# Fitting a nanobody to a DUF3850 protein

The nanobody covered a largely hydrophobic helical stretch of its target, a DUF3850 domain-containing protein from Tunavirinae, along with neighbouring charged strand residues and the C-terminal tail. All structures and binding effects described here were predicted by computation, and none is an experimental finding.

Target sequence: MKRKQHDLKIEPVHFFGVQMGGKKAEFRLNDRDFQEGDVLRLREWHYGDYTGREVSVLITDVTDVTKYINRANADTHNGNNFVMLSFNILPGTLCNKVYV

Starting nanobody: QVQLVESGGGLVQAGGSLRLSCAASGNISKDYLMGWYRQTPGSQRELVATIARRGGSFAGNTNYVDSVKGRFTISGDNAKNTVYLQMSSLKPEDTAVYYCNLEQFNYRPYERYNYWGQGTQVTVSS

Folding the sequences together gives this model.
């Protein structure tokens, strides 16, 4: 079975949480059929632009959380479910653009 | 606001070792990320290693770029807001200016801040 890589935007506060080792899950619309074993390439995004920071994580669990979402919001997403993606950081993948 | 003081750079023969130190002072939060970056002329700074201080201590949440894995070790001294980069098996391609970085979120305003040291030169002769 072929594993996929998904490029995702992530806000700076949440990117920082991953860098710190405390943030191990992401809440997402499952518009890409996320699977356990897939890689998320988390690219930091701030006010319409990539900052140059990124880190990759390995999905270890996909939990359907759609039943906890407001029905109107869930119904407007083409029947896609909402998921909590649990993950571990892939060591050595943290990349940062220089502040100078 | 936040000051970073680096030390430990110098000239060393290939295969040798150096230990860099970076002491942080000023308005430092309980939780922050510290690390080392390096830069050669004409290039952007590249990440070398990071270590997280979570819950007031350095708990071994470390990351390394692949090119230094097994040769460099980052560690922290919880009591001193100080991190170290132990560099071993140095190669000529490790020659660069090494910069200490501290990253934290302040809550007023709620933003990420990055602080940099002035850099310390590491030169590895063949």
């Amino acid at each position: 079975m072929k594993r996929k890589q998904h490029d995702l935007k992530i806000e700076p506060v949440h990117f920082f949480g991953v860098q710190m080792g405390g943030k191990k899950a992401e809440f997402r619309l499952n518009d890409r059929d996320f699977q356990e074993g897939d890689v998320l390439r988390l690219r930091e995004w701030h006010y319409g632009d990539y900052t140059g920071r990124e880190v990759s994580v390995l999905i270890t669990d996909v939990t359907d959380v759609t039943k906890y979402i407001n029905r109107a919001n869930a119904d407007t997403h083409n029947g896609n479910n909402f998921v909590m993606l649990s993950f571990n950081i892939l060591p050595g993948t943290l990349c940062n653009k220089v502040y100078v | 606001q936040v000051q970073l003081v680096e030390s430990g750079g110098g000239l060393v023969q290939a295969g040798g070792s150096l230990r860099l130190s970076c002491a942080a002072s000023g308005n430092i939060s309980k939780d922050y990320l510290m690390g080392w970056y390096r830069q050669t002329p004409g290039s952007q700074r590249e990440l070398v290693a990071t270590i997280a201080r979570r819950g007031g201590s350095f708990a071994g949440n470390t990351n390394y770029v692949d090119s230094v894995k097994g040769r460099f070790t980052i560690s922290g001294d919880n009591a001193k807001n100080t991190v170290y980069l132990q560099m071993s098996s140095l190669k000529p391609e490790d020659t660069a200016v090494y910069y200490c970085n501290l990253e934290q979120f302040n809550y007023r305003p709620y933003e990420r801040y990055n602080y940099w040291g002035q850099g310390t030169q590491v030169t590895v002769s063949s």

Numbering runs sequentially along each chain, without an antibody numbering scheme. Each trial mutated the best nanobody so far, called the reference. Residues belong to the binder unless assigned to the target.

## The helical patch and its borders

Trial 1 put leucine in place of Phe105 and proline in place of Arg112, both in CDR3. Phe105 had packed against target Pro12, Val13 and Phe16. Arg112 had formed a salt bridge with target Glu44, hydrogen-bonded to target Tyr99 and rested against the like-charged target Arg53. Predicted binding weakened, and no reliable pose emerged. Either the lost aromatic ring or the lost polar bonds could have been responsible.

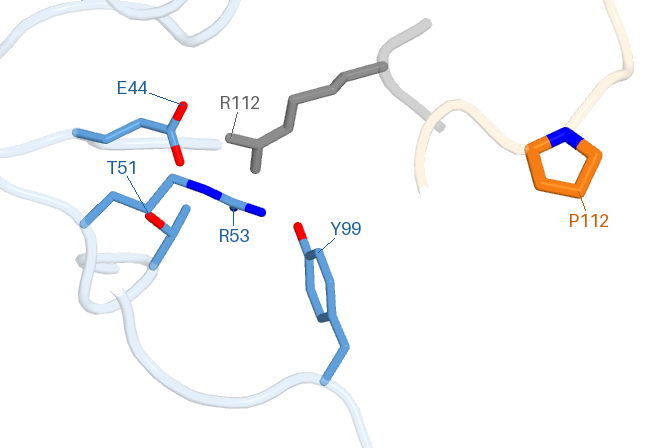
Proline in place of Arg112, overlaid on the earlier pose near target Glu44, Arg53 and Tyr99, with the old side chain gray, the new one orange and target residues blue. Only one of the repeated predictions is pictured each time, with dashes for its possible hydrogen bonds; the text goes by what most predictions agree on, which may be fewer bonds.

Trial 2 tested leucine in place of Ala52, a CDR2 residue lying against target Met20. The mutation impaired modelled binding and left the pose uncertain. Although leucine suits methionine chemically, there was probably too little room for it.

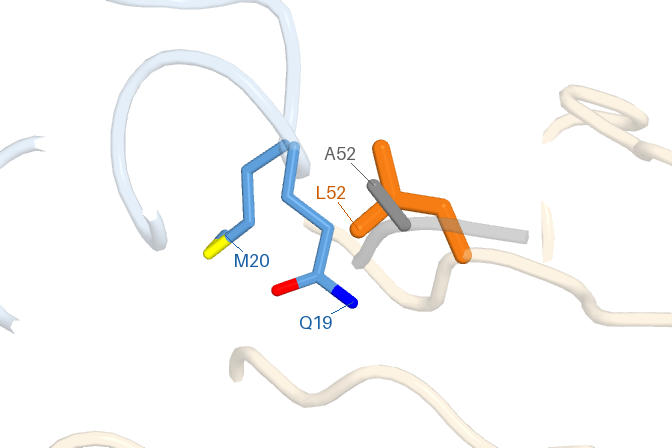
Leucine in place of Ala52, beside target Gln19 and Met20.

Trial 3 combined arginine in place of Tyr32, in CDR1, with serine in place of Thr50, in CDR2. Tyr32 had only grazed target Phe16 and Met20, and Thr50 target Leu94. The pair left the nanobody an about equally good binder in the prediction, and the reference was kept. Arg32 remained peripheral and Ser50 made no lasting contact, while Arg54 and Asn61 gained packing on target Gly22 and Gly21, respectively. Both mutated positions apparently contributed little.

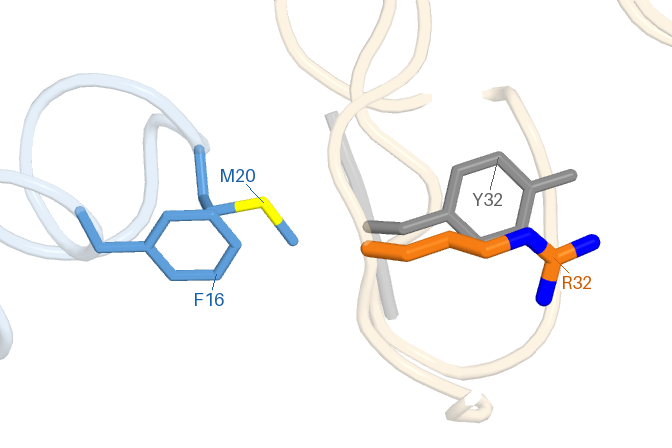
Arginine in place of Tyr32, near target Phe16 and Met20.

Trial 4 introduced proline in place of Leu33, which packed from CDR1 against target Gln19 and Met20, and lysine in place of Arg112, the partner of target Glu44 and Tyr99. This binder was predicted to underperform the reference and could not be placed confidently. Proline may have distorted CDR1, or lysine may have preserved arginine's charge without its bonding geometry.

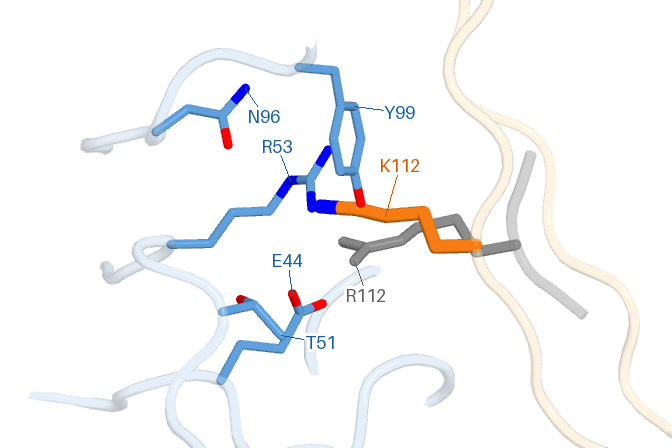
Lysine in place of Arg112, overlaid on the earlier pose near target Glu44, Arg53 and Tyr99.

Trial 5 placed lysine alone in place of Leu33, against target Gln19 and Met20. The computed verdict was weaker binding, with no dependable pose. Burying a charge on this mostly nonpolar surface was probably costly.

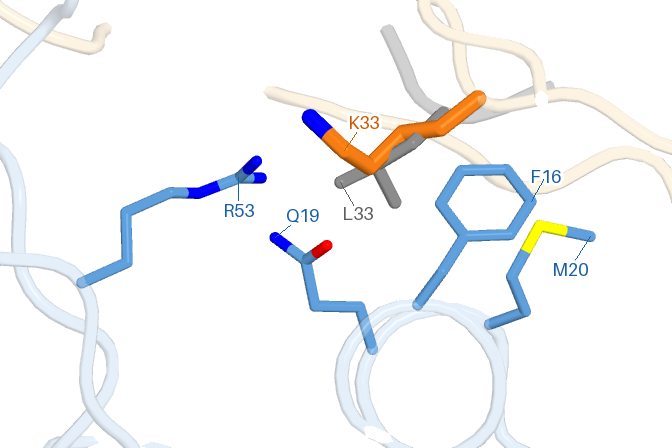
Lysine in place of Leu33, near target Phe16, Gln19, Met20 and Arg53.

Trial 6 used valine in place of Asp31, a CDR1 residue that scarcely reached target Met20. The change reduced predicted binding and left the docking unresolved. So marginal a contact did not explain the loss.

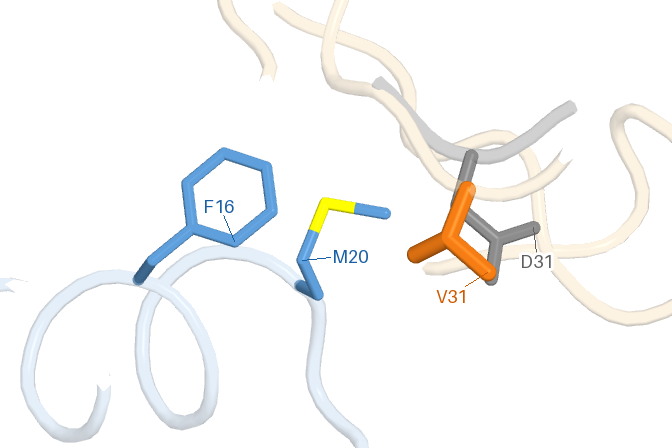
Valine in place of Asp31, near target Phe16 and Met20.

## Around target Arg53 and Met20

Trial 7 put aspartate in place of Glu103, a CDR3 residue that packed against target Phe16 and formed a salt bridge with target Arg53. The mutation made the nanobody a stronger predicted binder and entered the reference. Asp103 kept the salt bridge but no longer touched the phenylalanine. The shorter acid may have held the ion pair with less flexibility while drawing its charge away from the aromatic ring.

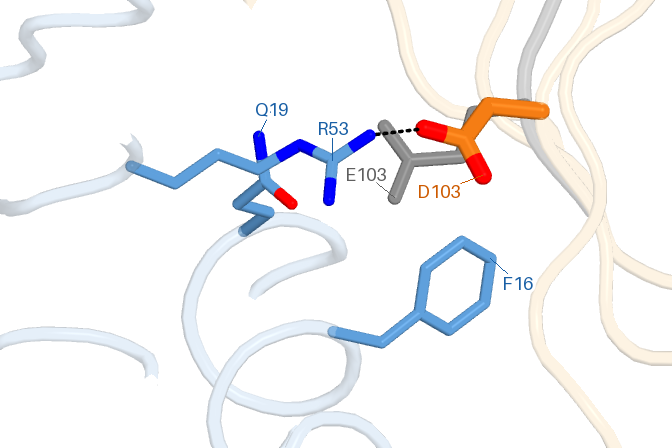
Aspartate in place of Glu103, near target Phe16, Gln19 and Arg53.

Trial 8 returned to leucine in place of Ala52, which still lay against target Met20. In the model, this binder fell far short of the new reference and had no trustworthy pose. Shortening residue 103 had apparently done nothing to relieve crowding in CDR2.

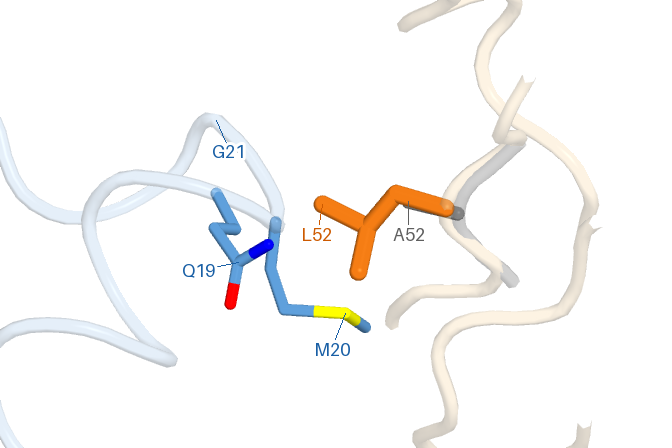
Leucine in place of Ala52, overlaid on the earlier pose near target Gln19, Met20 and Gly21.

Trial 9 paired proline in place of Phe105, which covered target Pro12, Val13 and Phe16, with lysine in place of Arg112. In this reference, Arg112 packed against target Phe16 and Arg53, hydrogen-bonded to target Gln19 and retained its bridge to target Glu44. Predicted binding weakened greatly, and the pose was unreliable. Both mutations removed a flat group suited to broad packing, but their effects could not be separated.

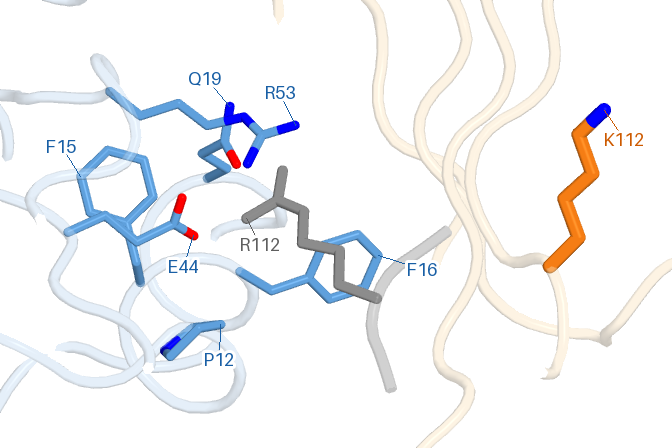
Lysine in place of Arg112, overlaid on the earlier pose near target Phe16, Gln19, Glu44 and Arg53.

Trial 10 tested tyrosine in place of Ala52, beside target Met20, with alanine in place of Arg112, which spanned target Phe16, Gln19, Glu44 and Arg53. Together they severely impaired computed binding, and no convincing complex formed. Added bulk at the first site, a gap at the second, or both could have been the cause.

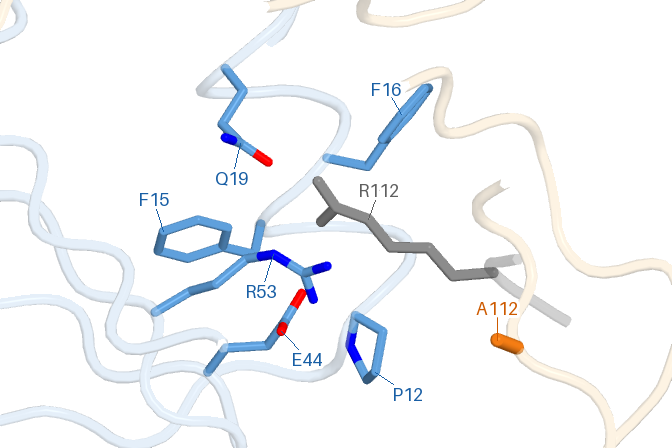
Alanine in place of Arg112, overlaid on the earlier pose near target Phe16, Gln19, Glu44 and Arg53.

Trial 11 examined tyrosine in place of Arg112 by itself, changing the partner of those same four target residues. It left the nanobody a weaker predicted binder with an uncertain orientation. Tyrosine offered a flat surface but no salt bridge, suggesting that packing alone could not substitute for arginine.

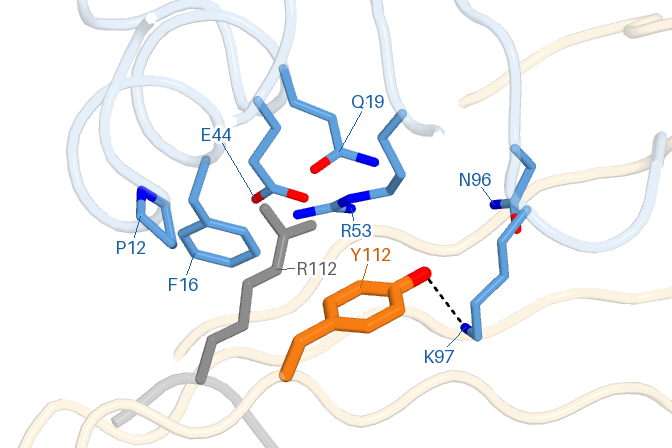
Tyrosine in place of Arg112, near target Phe16, Gln19, Glu44 and Arg53.

Trial 12 introduced asparagine in place of Asp31, which brushed target Met20, and glutamine in place of Phe105, which covered target Pro12, Val13 and Phe16. The variant was predicted to bind much less well than the reference and lacked a credible pose. A polar amide plausibly suited that hydrophobic patch poorly, although position 31 had also been sensitive to mutation.

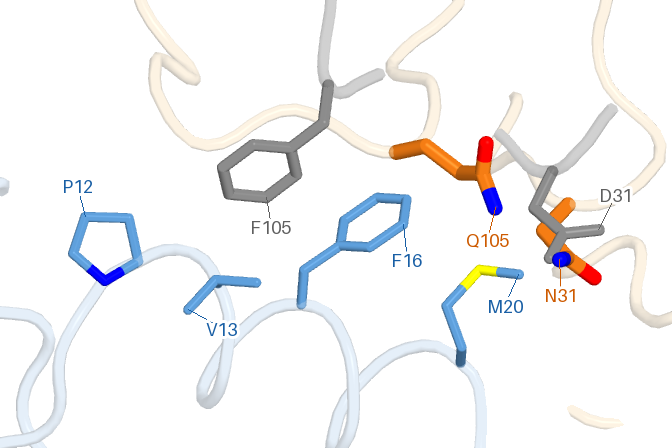
Glutamine in place of Phe105 and asparagine in place of Asp31, near target Pro12, Val13, Phe16 and Met20.

## The CDR loops across the helix and strands

Trial 13 combined isoleucine in place of Leu33, which touched target Gln19 and Met20, with leucine in place of Pro109, a CDR3 residue without persistent target contact. Predicted binding improved, and both mutations joined the reference. Ile33 kept the old contacts and added target Phe16, while Asp31 gained packing on target Met20 and Tyr107 on target Val13. Leu109 still made no regular contact. Isoleucine's branching may have fitted the helix better, or removing proline may have relaxed CDR3, but neither was tested alone.

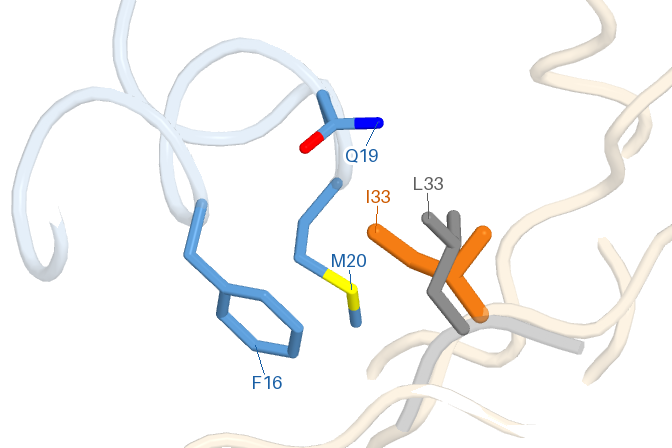
Isoleucine in place of Leu33, beside target Phe16, Gln19 and Met20.

Trial 14 put glutamine in place of Tyr110, which packed from CDR3 against target Val13, and valine in place of Arg112, whose contacts now also included target Pro12. The pair sharply reduced modelled binding, and the pose became doubtful. Glutamine probably covered the nonpolar surface less well, while valine lacked arginine's reach and polar bonds.

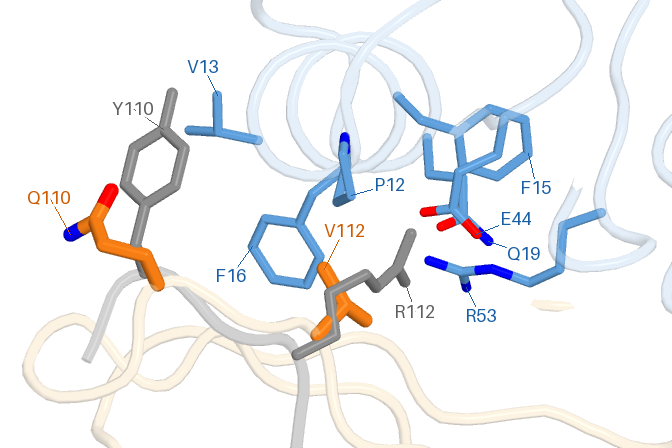
Valine in place of Arg112 and glutamine in place of Tyr110, near target Pro12, Val13, Phe16, Gln19, Glu44 and Arg53.

Trial 15 revisited leucine in place of Ala52, still against target Met20. The mutation left the nanobody a weaker predicted binder, although this time a pose was obtained. Leu52 packed on the methionine, and Glu111 gained a hydrogen bond to target Tyr47. However, Asp31 lost target Met20, Leu47 lost target Leu94, and Asn61 lost its hydrogen bond to the backbone of target Gln19. The larger side chain seemed to fit only by displacing other contacts.

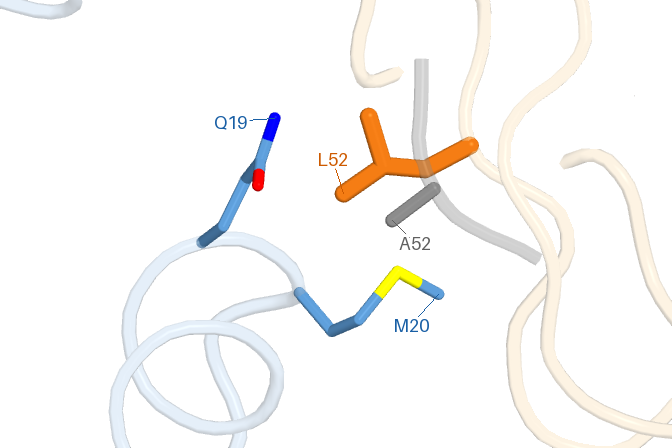
Leucine in place of Ala52, beside target Gln19 and Met20.

Trial 16 repeated tyrosine in place of Arg112, which now touched target Pro12, Phe16, Gln19, Glu44 and Arg53. This binder was computed to trail the reference by a wide margin, with no secure pose. Again, a neutral ring apparently could not reproduce arginine's mix of packing and polar bonding.

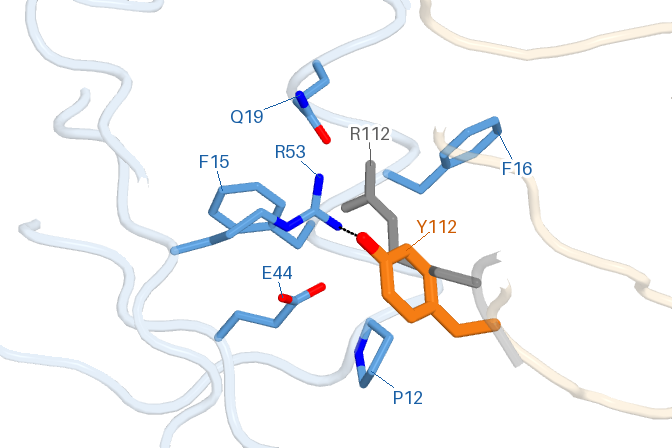
Tyrosine in place of Arg112, near target Pro12, Phe16, Gln19, Glu44 and Arg53.

Trial 17 tested serine in place of Asn114. This CDR3 residue had originally hydrogen-bonded to target Arg53 but by now only skimmed it. Predicted binding strengthened, and the mutation was kept. Ser114 restored the hydrogen bond, although Gln44 lost its packing on target Tyr99 and Arg112 its packing on target Pro12. The compact hydroxyl probably met the target arginine at a better distance than the amide had.

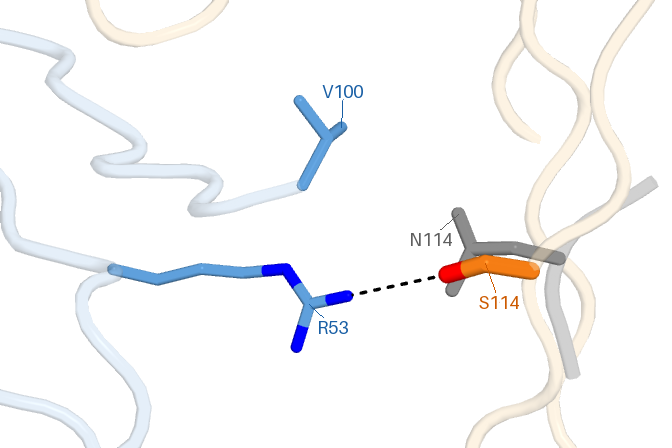
Serine in place of Asn114, near target Arg53 and Val100.

## The assembled interface

The best design overall carried Ile33, Asp103, Leu109 and Ser114. It was predicted to bind far better than the starting nanobody, with moderate confidence in the modelled interface.

Final nanobody: QVQLVESGGGLVQAGGSLRLSCAASGNISKDYIMGWYRQTPGSQRELVATIARRGGSFAGNTNYVDSVKGRFTISGDNAKNTVYLQMSSLKPEDTAVYYCNLDQFNYRLYERYSYWGQGTQVTVSS

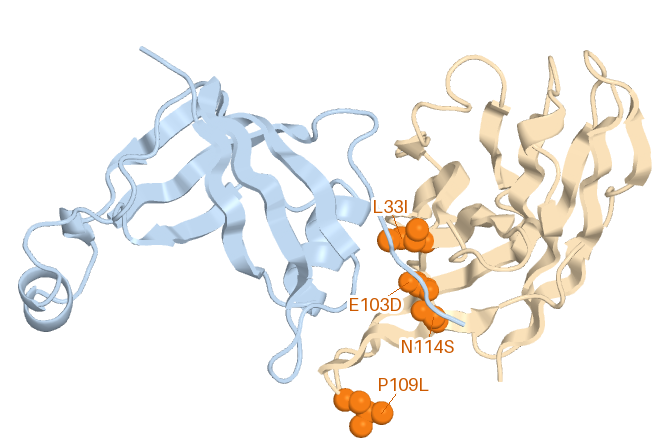
The final complex, with the target pale blue, the binder pale orange and the side chains that differ from the start shown as orange spheres.

The predictions favored hydrophobic cover for the target's helical stretch: isoleucine at 33 against target Phe16, Gln19 and Met20, a small alanine at 52 beside target Met20, and aromatic Phe105, Tyr107 and Tyr110 around target Val13. Framework residues held the tail, with Leu47 on target Leu94, Tyr37 bonded to target Asn96, and Arg45 pairing backbones with target Val98, though these positions went untested.

At target Arg53, the predictions favored short polar partners, aspartate at 103 and serine at 114. They also favored keeping Arg112, which in the final model packed against target Phe16 and Arg53 and bonded to target Gln19, although its bridge to target Glu44 no longer appeared. The changes to avoid were bulk at 52, lysine at 33, valine at 31 and replacement of Arg112. Variants lacking Phe105 or Tyr110 also fared poorly in the predictions, but always carried a second mutation.